Reading a nanobody interface on an Lrp/AsnC family regulator

The target is an Lrp/AsnC family transcriptional regulator from the TACK group, possibly a single domain of it: MYALTVKAYVLIQVTPGKTDEILEQLVKIQGVKQASPVTGRYDIIAYVEAESIADLGRIVTRSIRAISGVLSTETAVVISS

The starting binder is a nanobody of 119 residues: QVQLVESGGGLVQAGGSLRLSCGASGTISSIYFWGWYRQASGKQRELVASIFSYGTTDYADSVKGRFTISRDNAKNTVYLQMNSLKPEDTAVYYCKAVLDDRGIYNHYWGQGTQVTVSS

In silico complex, binder last:
Amino acid sequence: MYALTVKAYVLIQVTPGKTDEILEQLVKIQGVKQASPVTGRYDIIAYVEAESIADLGRIVTRSIRAISGVLSTETAVVISS
Amino acid sequence: QVQLVESGGGLVQAGGSLRLSCGASGTISSIYFWGWYRQASGKQRELVASIFSYGTTDYADSVKGRFTISRDNAKNTVYLQMNSLKPEDTAVYYCKAVLDDRGIYNHYWGQGTQVTVSS
């Protein structure tokens, strides 16, 4: 049996003017499978796959939120398989 | 849709050189980012070298001055020239590409190529 993955969308607000800089850092993160600048109350939506809920938490807190200029994140775990 | 295939890995003596290649095939939009990553046994995968579409490069401190990333945009190919290899460079090396498809940045990985540096 191959490993199950946890899938989530991470909704990111950033310091005004920092979207391109933060996108550059996001593309370097293992586990981030897609990232898109967006309009609306969020600035970037990232799609993340992780090996476990704990691993997802580490990606969000230690990798994504650690990027200078990330103001907030909201994580929406995919509930359908 | 997009496949990345690495080549150029193998066994080499310490002090030697290898050149890795990674070609992208399929429906190739604008390539925003190329990265070479490596994963030694029992360790987390780490970024070794990267190049953005606008030419900016970055290197891990452990490889600066020894490794060089380059690309051929016409062939959708990225290269990693690895000189002065050390046993610590032994790892599976992975190619990553991030494509900009009309504002959607999609990430793709290759299957990896083994590099083994003997003492």

The site on the target runs from a helix (Asp20, Leu23, Glu24, Gln25, Val27, Lys28) through a loop (Ile29, Gln30, Val32) into a strand (Lys33 to Pro37). All structures and binding effects described here are computed, not measured.

Numbering is sequential along each chain and follows no antibody scheme. Substitutions are always in the binder, and each design is compared with the parent, the best sequence so far. The first parent is the starting nanobody, which has no reliably modelled binding mode.

The first design, p.Tyr54Phe in CDR2, underperforms in silico. It removes a hydroxyl and keeps the ring. Neither version settles convincingly on the target, so no contact can explain the difference.

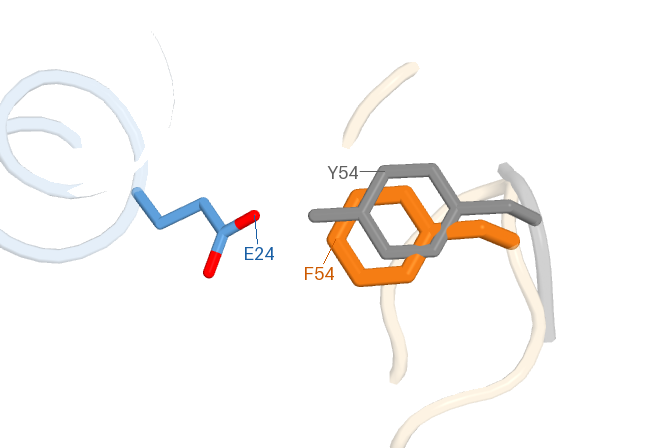
The p.Tyr54Phe substitution near target Glu24, with the old side chain gray, the new one orange and target residues blue. Each close-up shows one of several predicted models, with close polar atoms joined by dashes; the text follows the consensus of the predictions, so the two can differ.

Next, p.Phe33Leu + p.Asn106Lys also underperforms the parent. CDR1 loses an aromatic ring and CDR3 gains a positive charge, but the placement remains uncertain and the two effects cannot be separated.

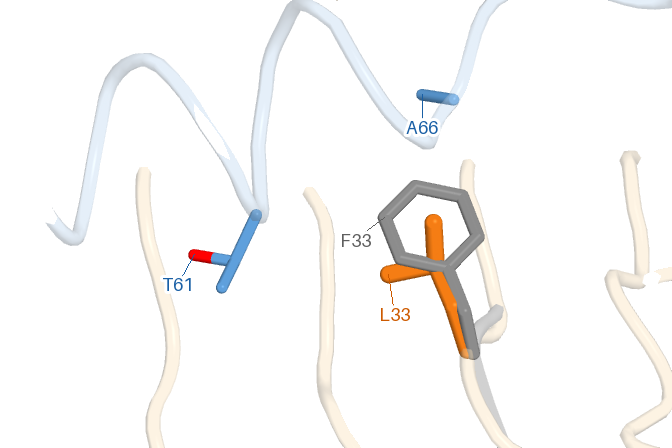
The p.Phe33Leu substitution with target Thr61 and Ala66, the old binder laid onto the new pose.

With p.Gly103Asn in CDR3, the nanobody underperforms in silico. Replacing glycine restricts a loop's backbone, although without a dependable complex we cannot tell whether that matters here.

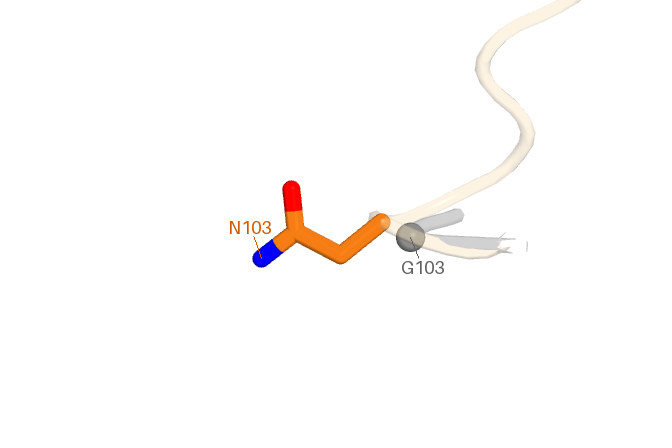
The p.Gly103Asn substitution, with no target residue close enough to draw.

The CDR1 substitution p.Tyr32Ser underperforms as well. A large aromatic side chain becomes a small polar one, and there is still no trustworthy interface to interpret.

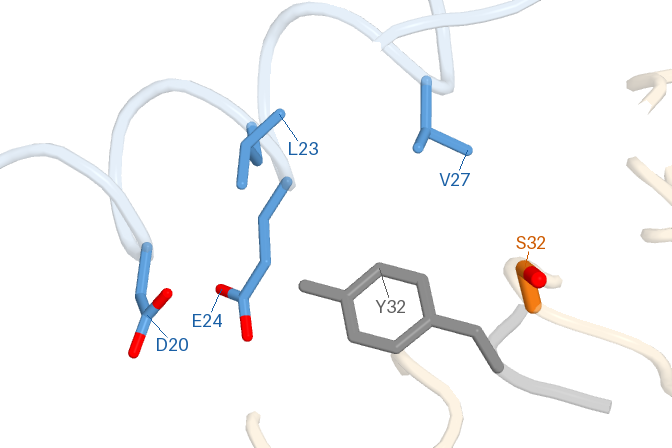
The p.Tyr32Ser substitution with target Asp20, Leu23, Glu24 and Val27.

The design carrying p.Phe52Tyr in CDR2 outperforms the parent in silico by a wide margin. A well-defined complex appears, in which Tyr52 hydrogen-bonds to the backbone of target Glu24 and rests against target Glu24, Val27 and Lys28. The only addition is a hydroxyl, which plausibly fixes the ring at one spot on the helix. This design becomes the parent.

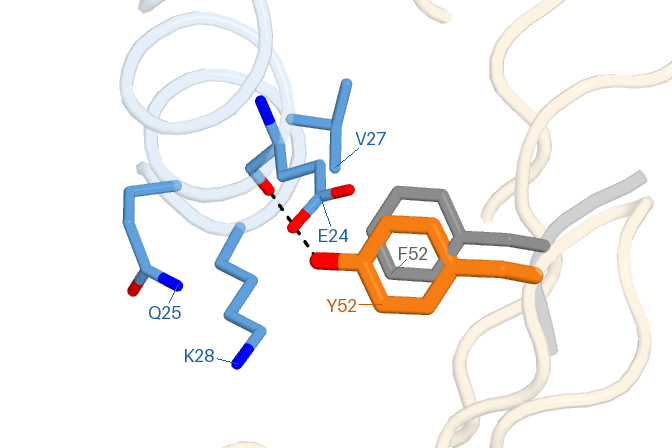
The p.Phe52Tyr substitution with target Glu24, Gln25, Val27 and Lys28.

The pair p.Tyr52Phe + p.Asn106Arg underperforms this parent. Phe52 touches the same helix residues but cannot make the hydrogen bond, while Arg106 keeps asparagine's bond to target Gln34 and also lies against it. Binder Tyr54 gains packing with target Glu24, but binder Lys96 loses its bond to the target Ile29 backbone and binder Trp109 leaves target Gln30. The missing hydroxyl is a likely cause, though arginine may contribute.

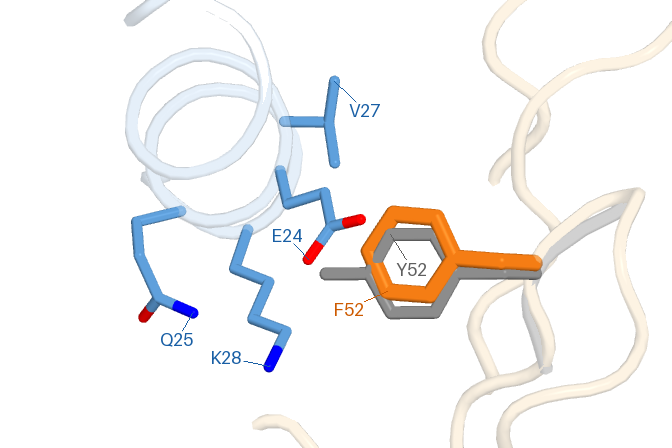
The p.Tyr52Phe substitution with target Glu24, Gln25, Val27 and Lys28.

Applied to the Tyr52 parent, p.Tyr54Phe underperforms severely in silico. Tyr54 hydrogen-bonds to target Glu24, and with phenylalanine the complex is no longer reliably placed. This suggests that the acidic side chain needs a polar partner.

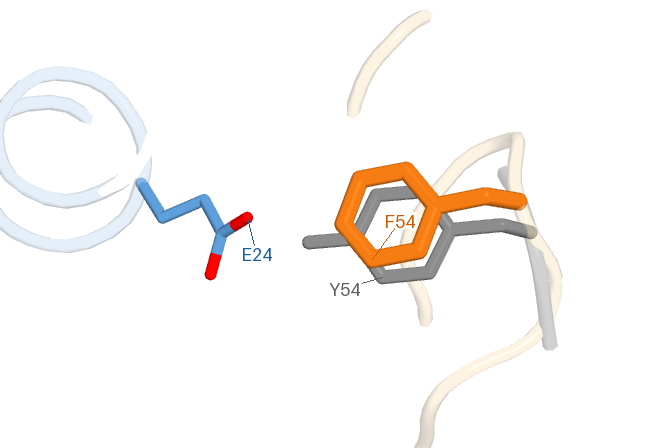
The p.Tyr54Phe substitution beside target Glu24.

In CDR3, p.Tyr105Leu greatly underperforms. Tyr105 lies against target Leu23 and Pro37, and its backbone hydrogen-bonds to that of target Ala35. The leucine design has no dependable binding mode. Leucine could make the same backbone bond, so the broad ring is probably what is missed.

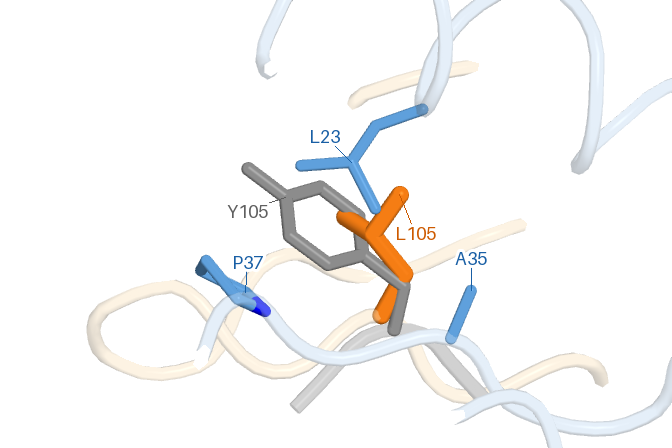
The p.Tyr105Leu substitution with target Leu23, Ala35 and Pro37.

Combining p.Tyr54Phe + p.Thr56Lys gives a design that outperforms the parent in silico. Phe54 exchanges the hydrogen bond to target Glu24 for packing against it. Thr56 has no lasting contact, whereas Lys56 forms a salt bridge with that glutamate, and binder Asp58 gains another with target Lys28. Since p.Tyr54Phe alone does so poorly on the same parent, lysine appears to compensate by giving Glu24 a new partner. Whether phenylalanine helps at all is untested. Both substitutions are carried forward.

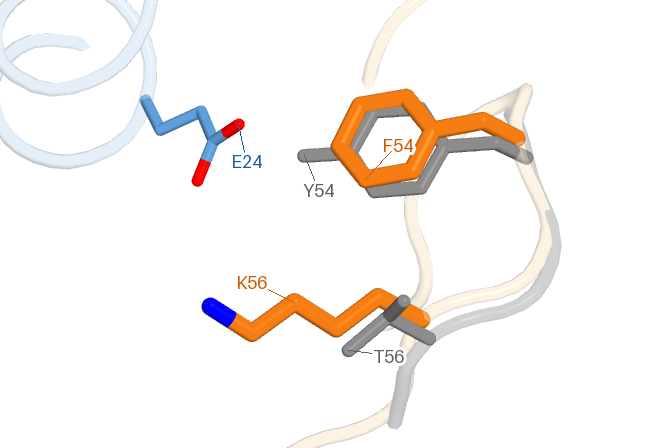
The p.Tyr54Phe + p.Thr56Lys pair beside target Glu24.

Against this parent, p.Tyr52Asp underperforms by a large margin. Tyr52 bonds to the backbone of target Glu24 and contacts that residue and target Val27, but with aspartate no credible complex remains. The short side chain probably cannot cover this surface, and it brings negative charge close to a glutamate.

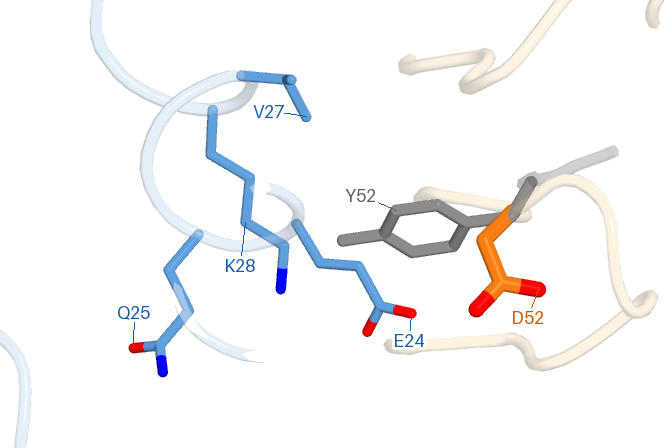
The p.Tyr52Asp substitution with target Glu24, Gln25, Val27 and Lys28.

The p.Phe33Asp design underperforms in silico. Phe33 covers target Val27 and Lys28, while Asp33 contacts only the lysine, forming a salt bridge, and the nanobody shifts. Binder Ser50 and Lys96 gain hydrogen bonds to target Lys28, and binder Tyr105 reaches target Val27. However, framework Tyr37 and Leu47 lose hold of target Lys28, and framework Arg45 leaves target Gln30. The new charge pair apparently does not repay the lost ring and framework contacts.

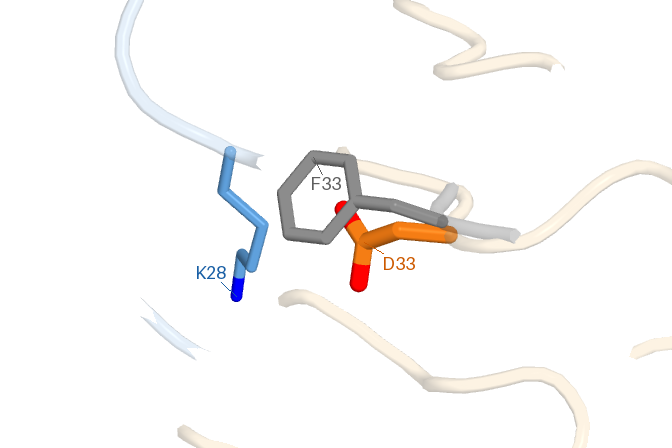
The p.Phe33Asp substitution beside target Lys28, the old binder laid onto the new pose.

At the same position, p.Phe33Leu underperforms heavily. Leucine only grazes target Val27 and Lys28, and binder Tyr52 also loses contact with the valine. Being hydrophobic is evidently not enough. Leucine may fare worse than aspartate because it gives up the ring's reach without offering a salt bridge in return.

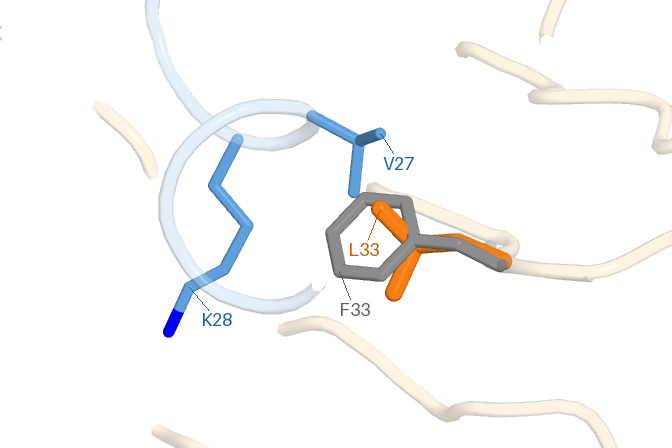
The p.Phe33Leu substitution with target Val27 and Lys28.

A design with p.Asn106His strongly underperforms in silico. Asn106 hydrogen-bonds to target Gln34, and histidine leaves the binding mode uncertain. Arginine keeps that bond in an earlier design, so size alone is an unlikely explanation, and the rigid ring may present its polar atoms badly.

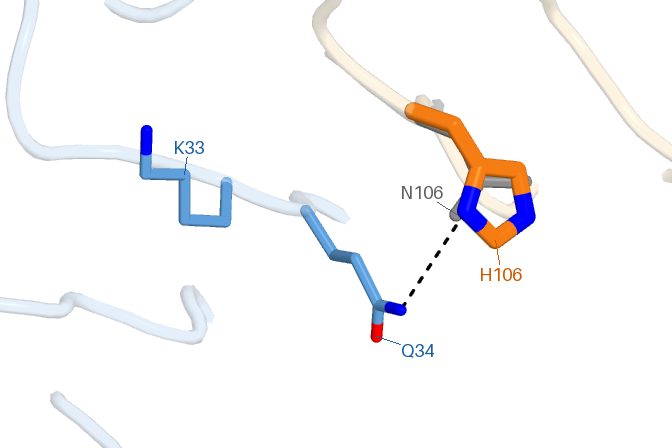
The p.Asn106His substitution with target Lys33 and Gln34.

At the base of CDR3, p.Lys96Tyr underperforms the parent by far. Lys96 hydrogen-bonds to the backbones of target Val27 and Ile29. Tyrosine keeps the bond to Val27 and leans on that residue, but loses Ile29, while binder Tyr52 loses its Val27 contact. A flexible, charged amine is probably better suited to bridging backbone carbonyls where a helix ends.

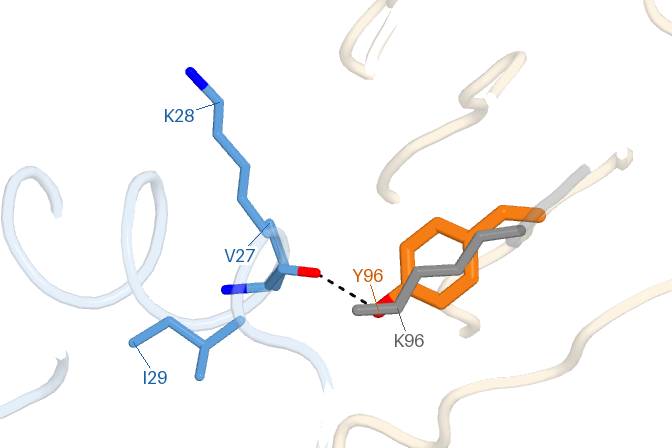
The p.Lys96Tyr substitution with target Val27, Lys28 and Ile29.

On the Lys56 parent, p.Tyr52Phe + p.Asn106Arg again underperforms in silico. Phe52 lacks the bond to the target Glu24 backbone, although it adds contact with target Lys28. Arg106 bonds to and lies along target Gln34, while binder Ile104 loses its contact there. The added packing seems not to offset the losses, and neither substitution can be blamed separately.

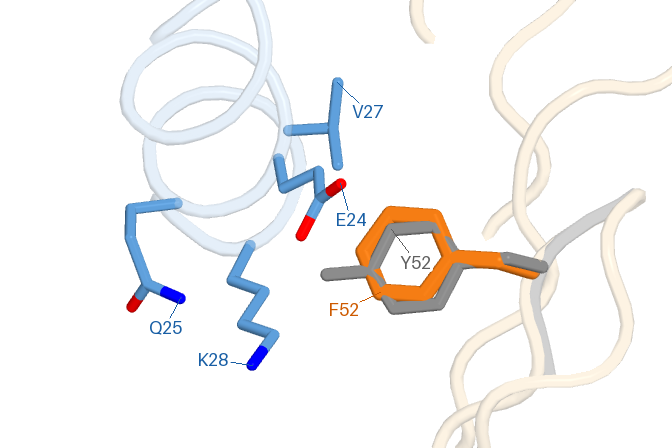
The p.Tyr52Phe substitution with target Glu24, Gln25, Val27 and Lys28.

With p.Tyr105Thr, the design underperforms drastically. In this parent, Tyr105 spans target Leu23, Ala35 and Pro37 and pairs with the Ala35 backbone. Threonine, like leucine, yields no reliable complex, which supports the idea that this nonpolar patch needs a large, flat side chain.

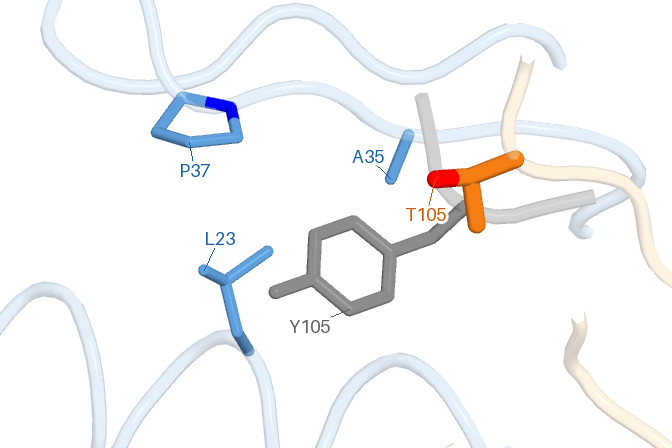
The p.Tyr105Thr substitution with target Leu23, Ala35 and Pro37, the variant laid onto the parent's pose.

The combination p.Tyr32Asp + p.Lys56Trp underperforms markedly in silico. It removes both the Tyr32 ring from target Val27 and the Lys56 charge from target Glu24, and the nanobody no longer has a clear placement. Either change could be responsible.

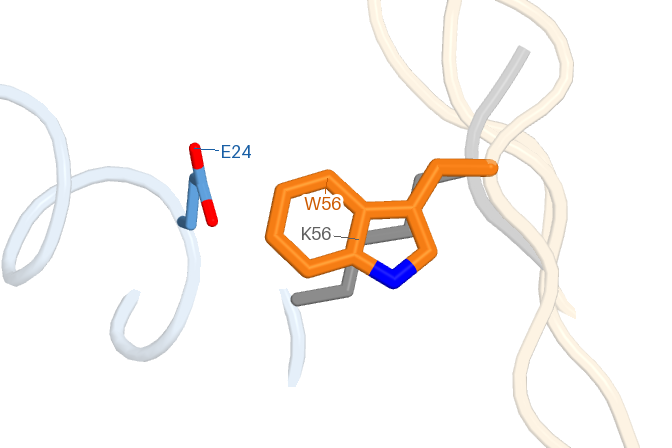
The p.Lys56Trp substitution beside target Glu24, the variant laid onto the parent's pose.

In CDR3, p.His107Ser outperforms the parent in silico. His107 touches target Val27, Val32 and Lys33, hydrogen-bonds to the Val32 backbone and pairs backbone to backbone with Lys33. Serine keeps those bonds and the Lys33 contact, and its backbone gains a further bond to that lysine. Packing against the valines is lost, as is the contact of binder Tyr52 with target Val27. The smaller side chain may let CDR3 sit more snugly along the strand. This design becomes the parent.

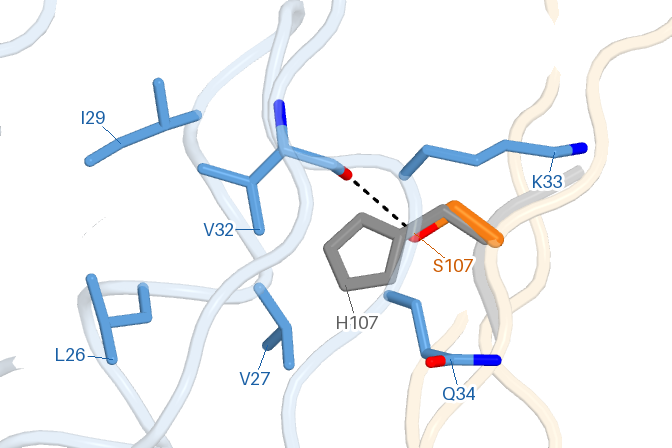
The p.His107Ser substitution with target Leu26, Val27, Ile29, Val32, Lys33 and Gln34.

The CDR1 pair p.Tyr32Leu + p.Phe33Tyr underperforms it by a wide margin. Both original rings contact target Val27, and Phe33 also meets target Lys28, but the variant cannot be placed with confidence. Losing the first ring or crowding a hydroxyl onto the second could each account for this.

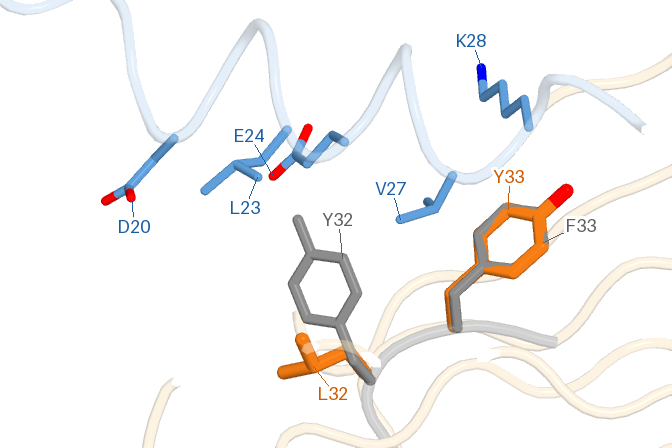
The p.Tyr32Leu + p.Phe33Tyr pair with target Asp20, Leu23, Glu24, Val27 and Lys28.

The best design overall is p.Phe52Tyr + p.Tyr54Phe + p.Thr56Lys + p.His107Ser, which far outperforms the start in silico and has a confidently predicted interface: QVQLVESGGGLVQAGGSLRLSCGASGTISSIYFWGWYRQASGKQRELVASIYSFGKTDYADSVKGRFTISRDNAKNTVYLQMNSLKPEDTAVYYCKAVLDDRGIYNSYWGQGTQVTVSS

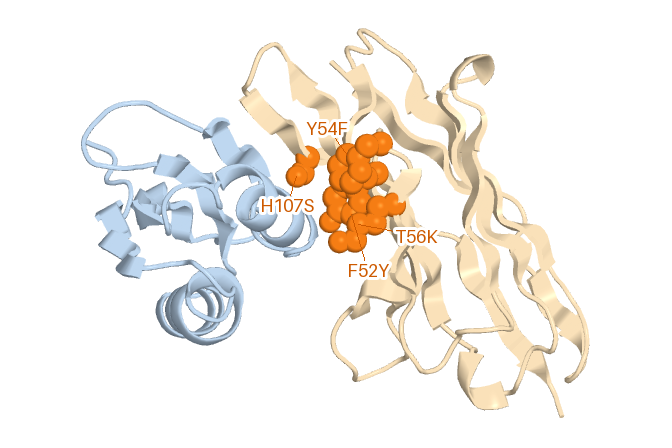
The final complex, with the target pale blue, the binder pale orange and side chains that differ from the start as orange spheres.

On the target helix, the predictions favor rings supported by well-placed polar groups. Binder position 52 calls for tyrosine, whose hydroxyl reaches the target Glu24 backbone. That glutamate also wants a side-chain partner, best supplied here by binder Lys56 alongside Phe54. Binder Phe33 covers target Val27 and Lys28, with binder Tyr32 and Val98 also on the valine and Asp58 pairing with the lysine.

Around the target loop, the predictions favor lysine at binder position 96 to bridge backbone groups, while framework Tyr37, Leu47, Arg45 and Trp109 meet target Lys28 and Gln30. Along the strand, they favor a large aromatic at binder position 105 over target Leu23, Ala35 and Pro37, asparagine at 106 for target Gln34, and a small serine at 107 bonding to target Val32 and Lys33.

They argue against shrinking the rings at binder positions 33, 52 and 105, introducing rings at 96 or 106, and leaving the side chain of target Glu24 without a polar partner.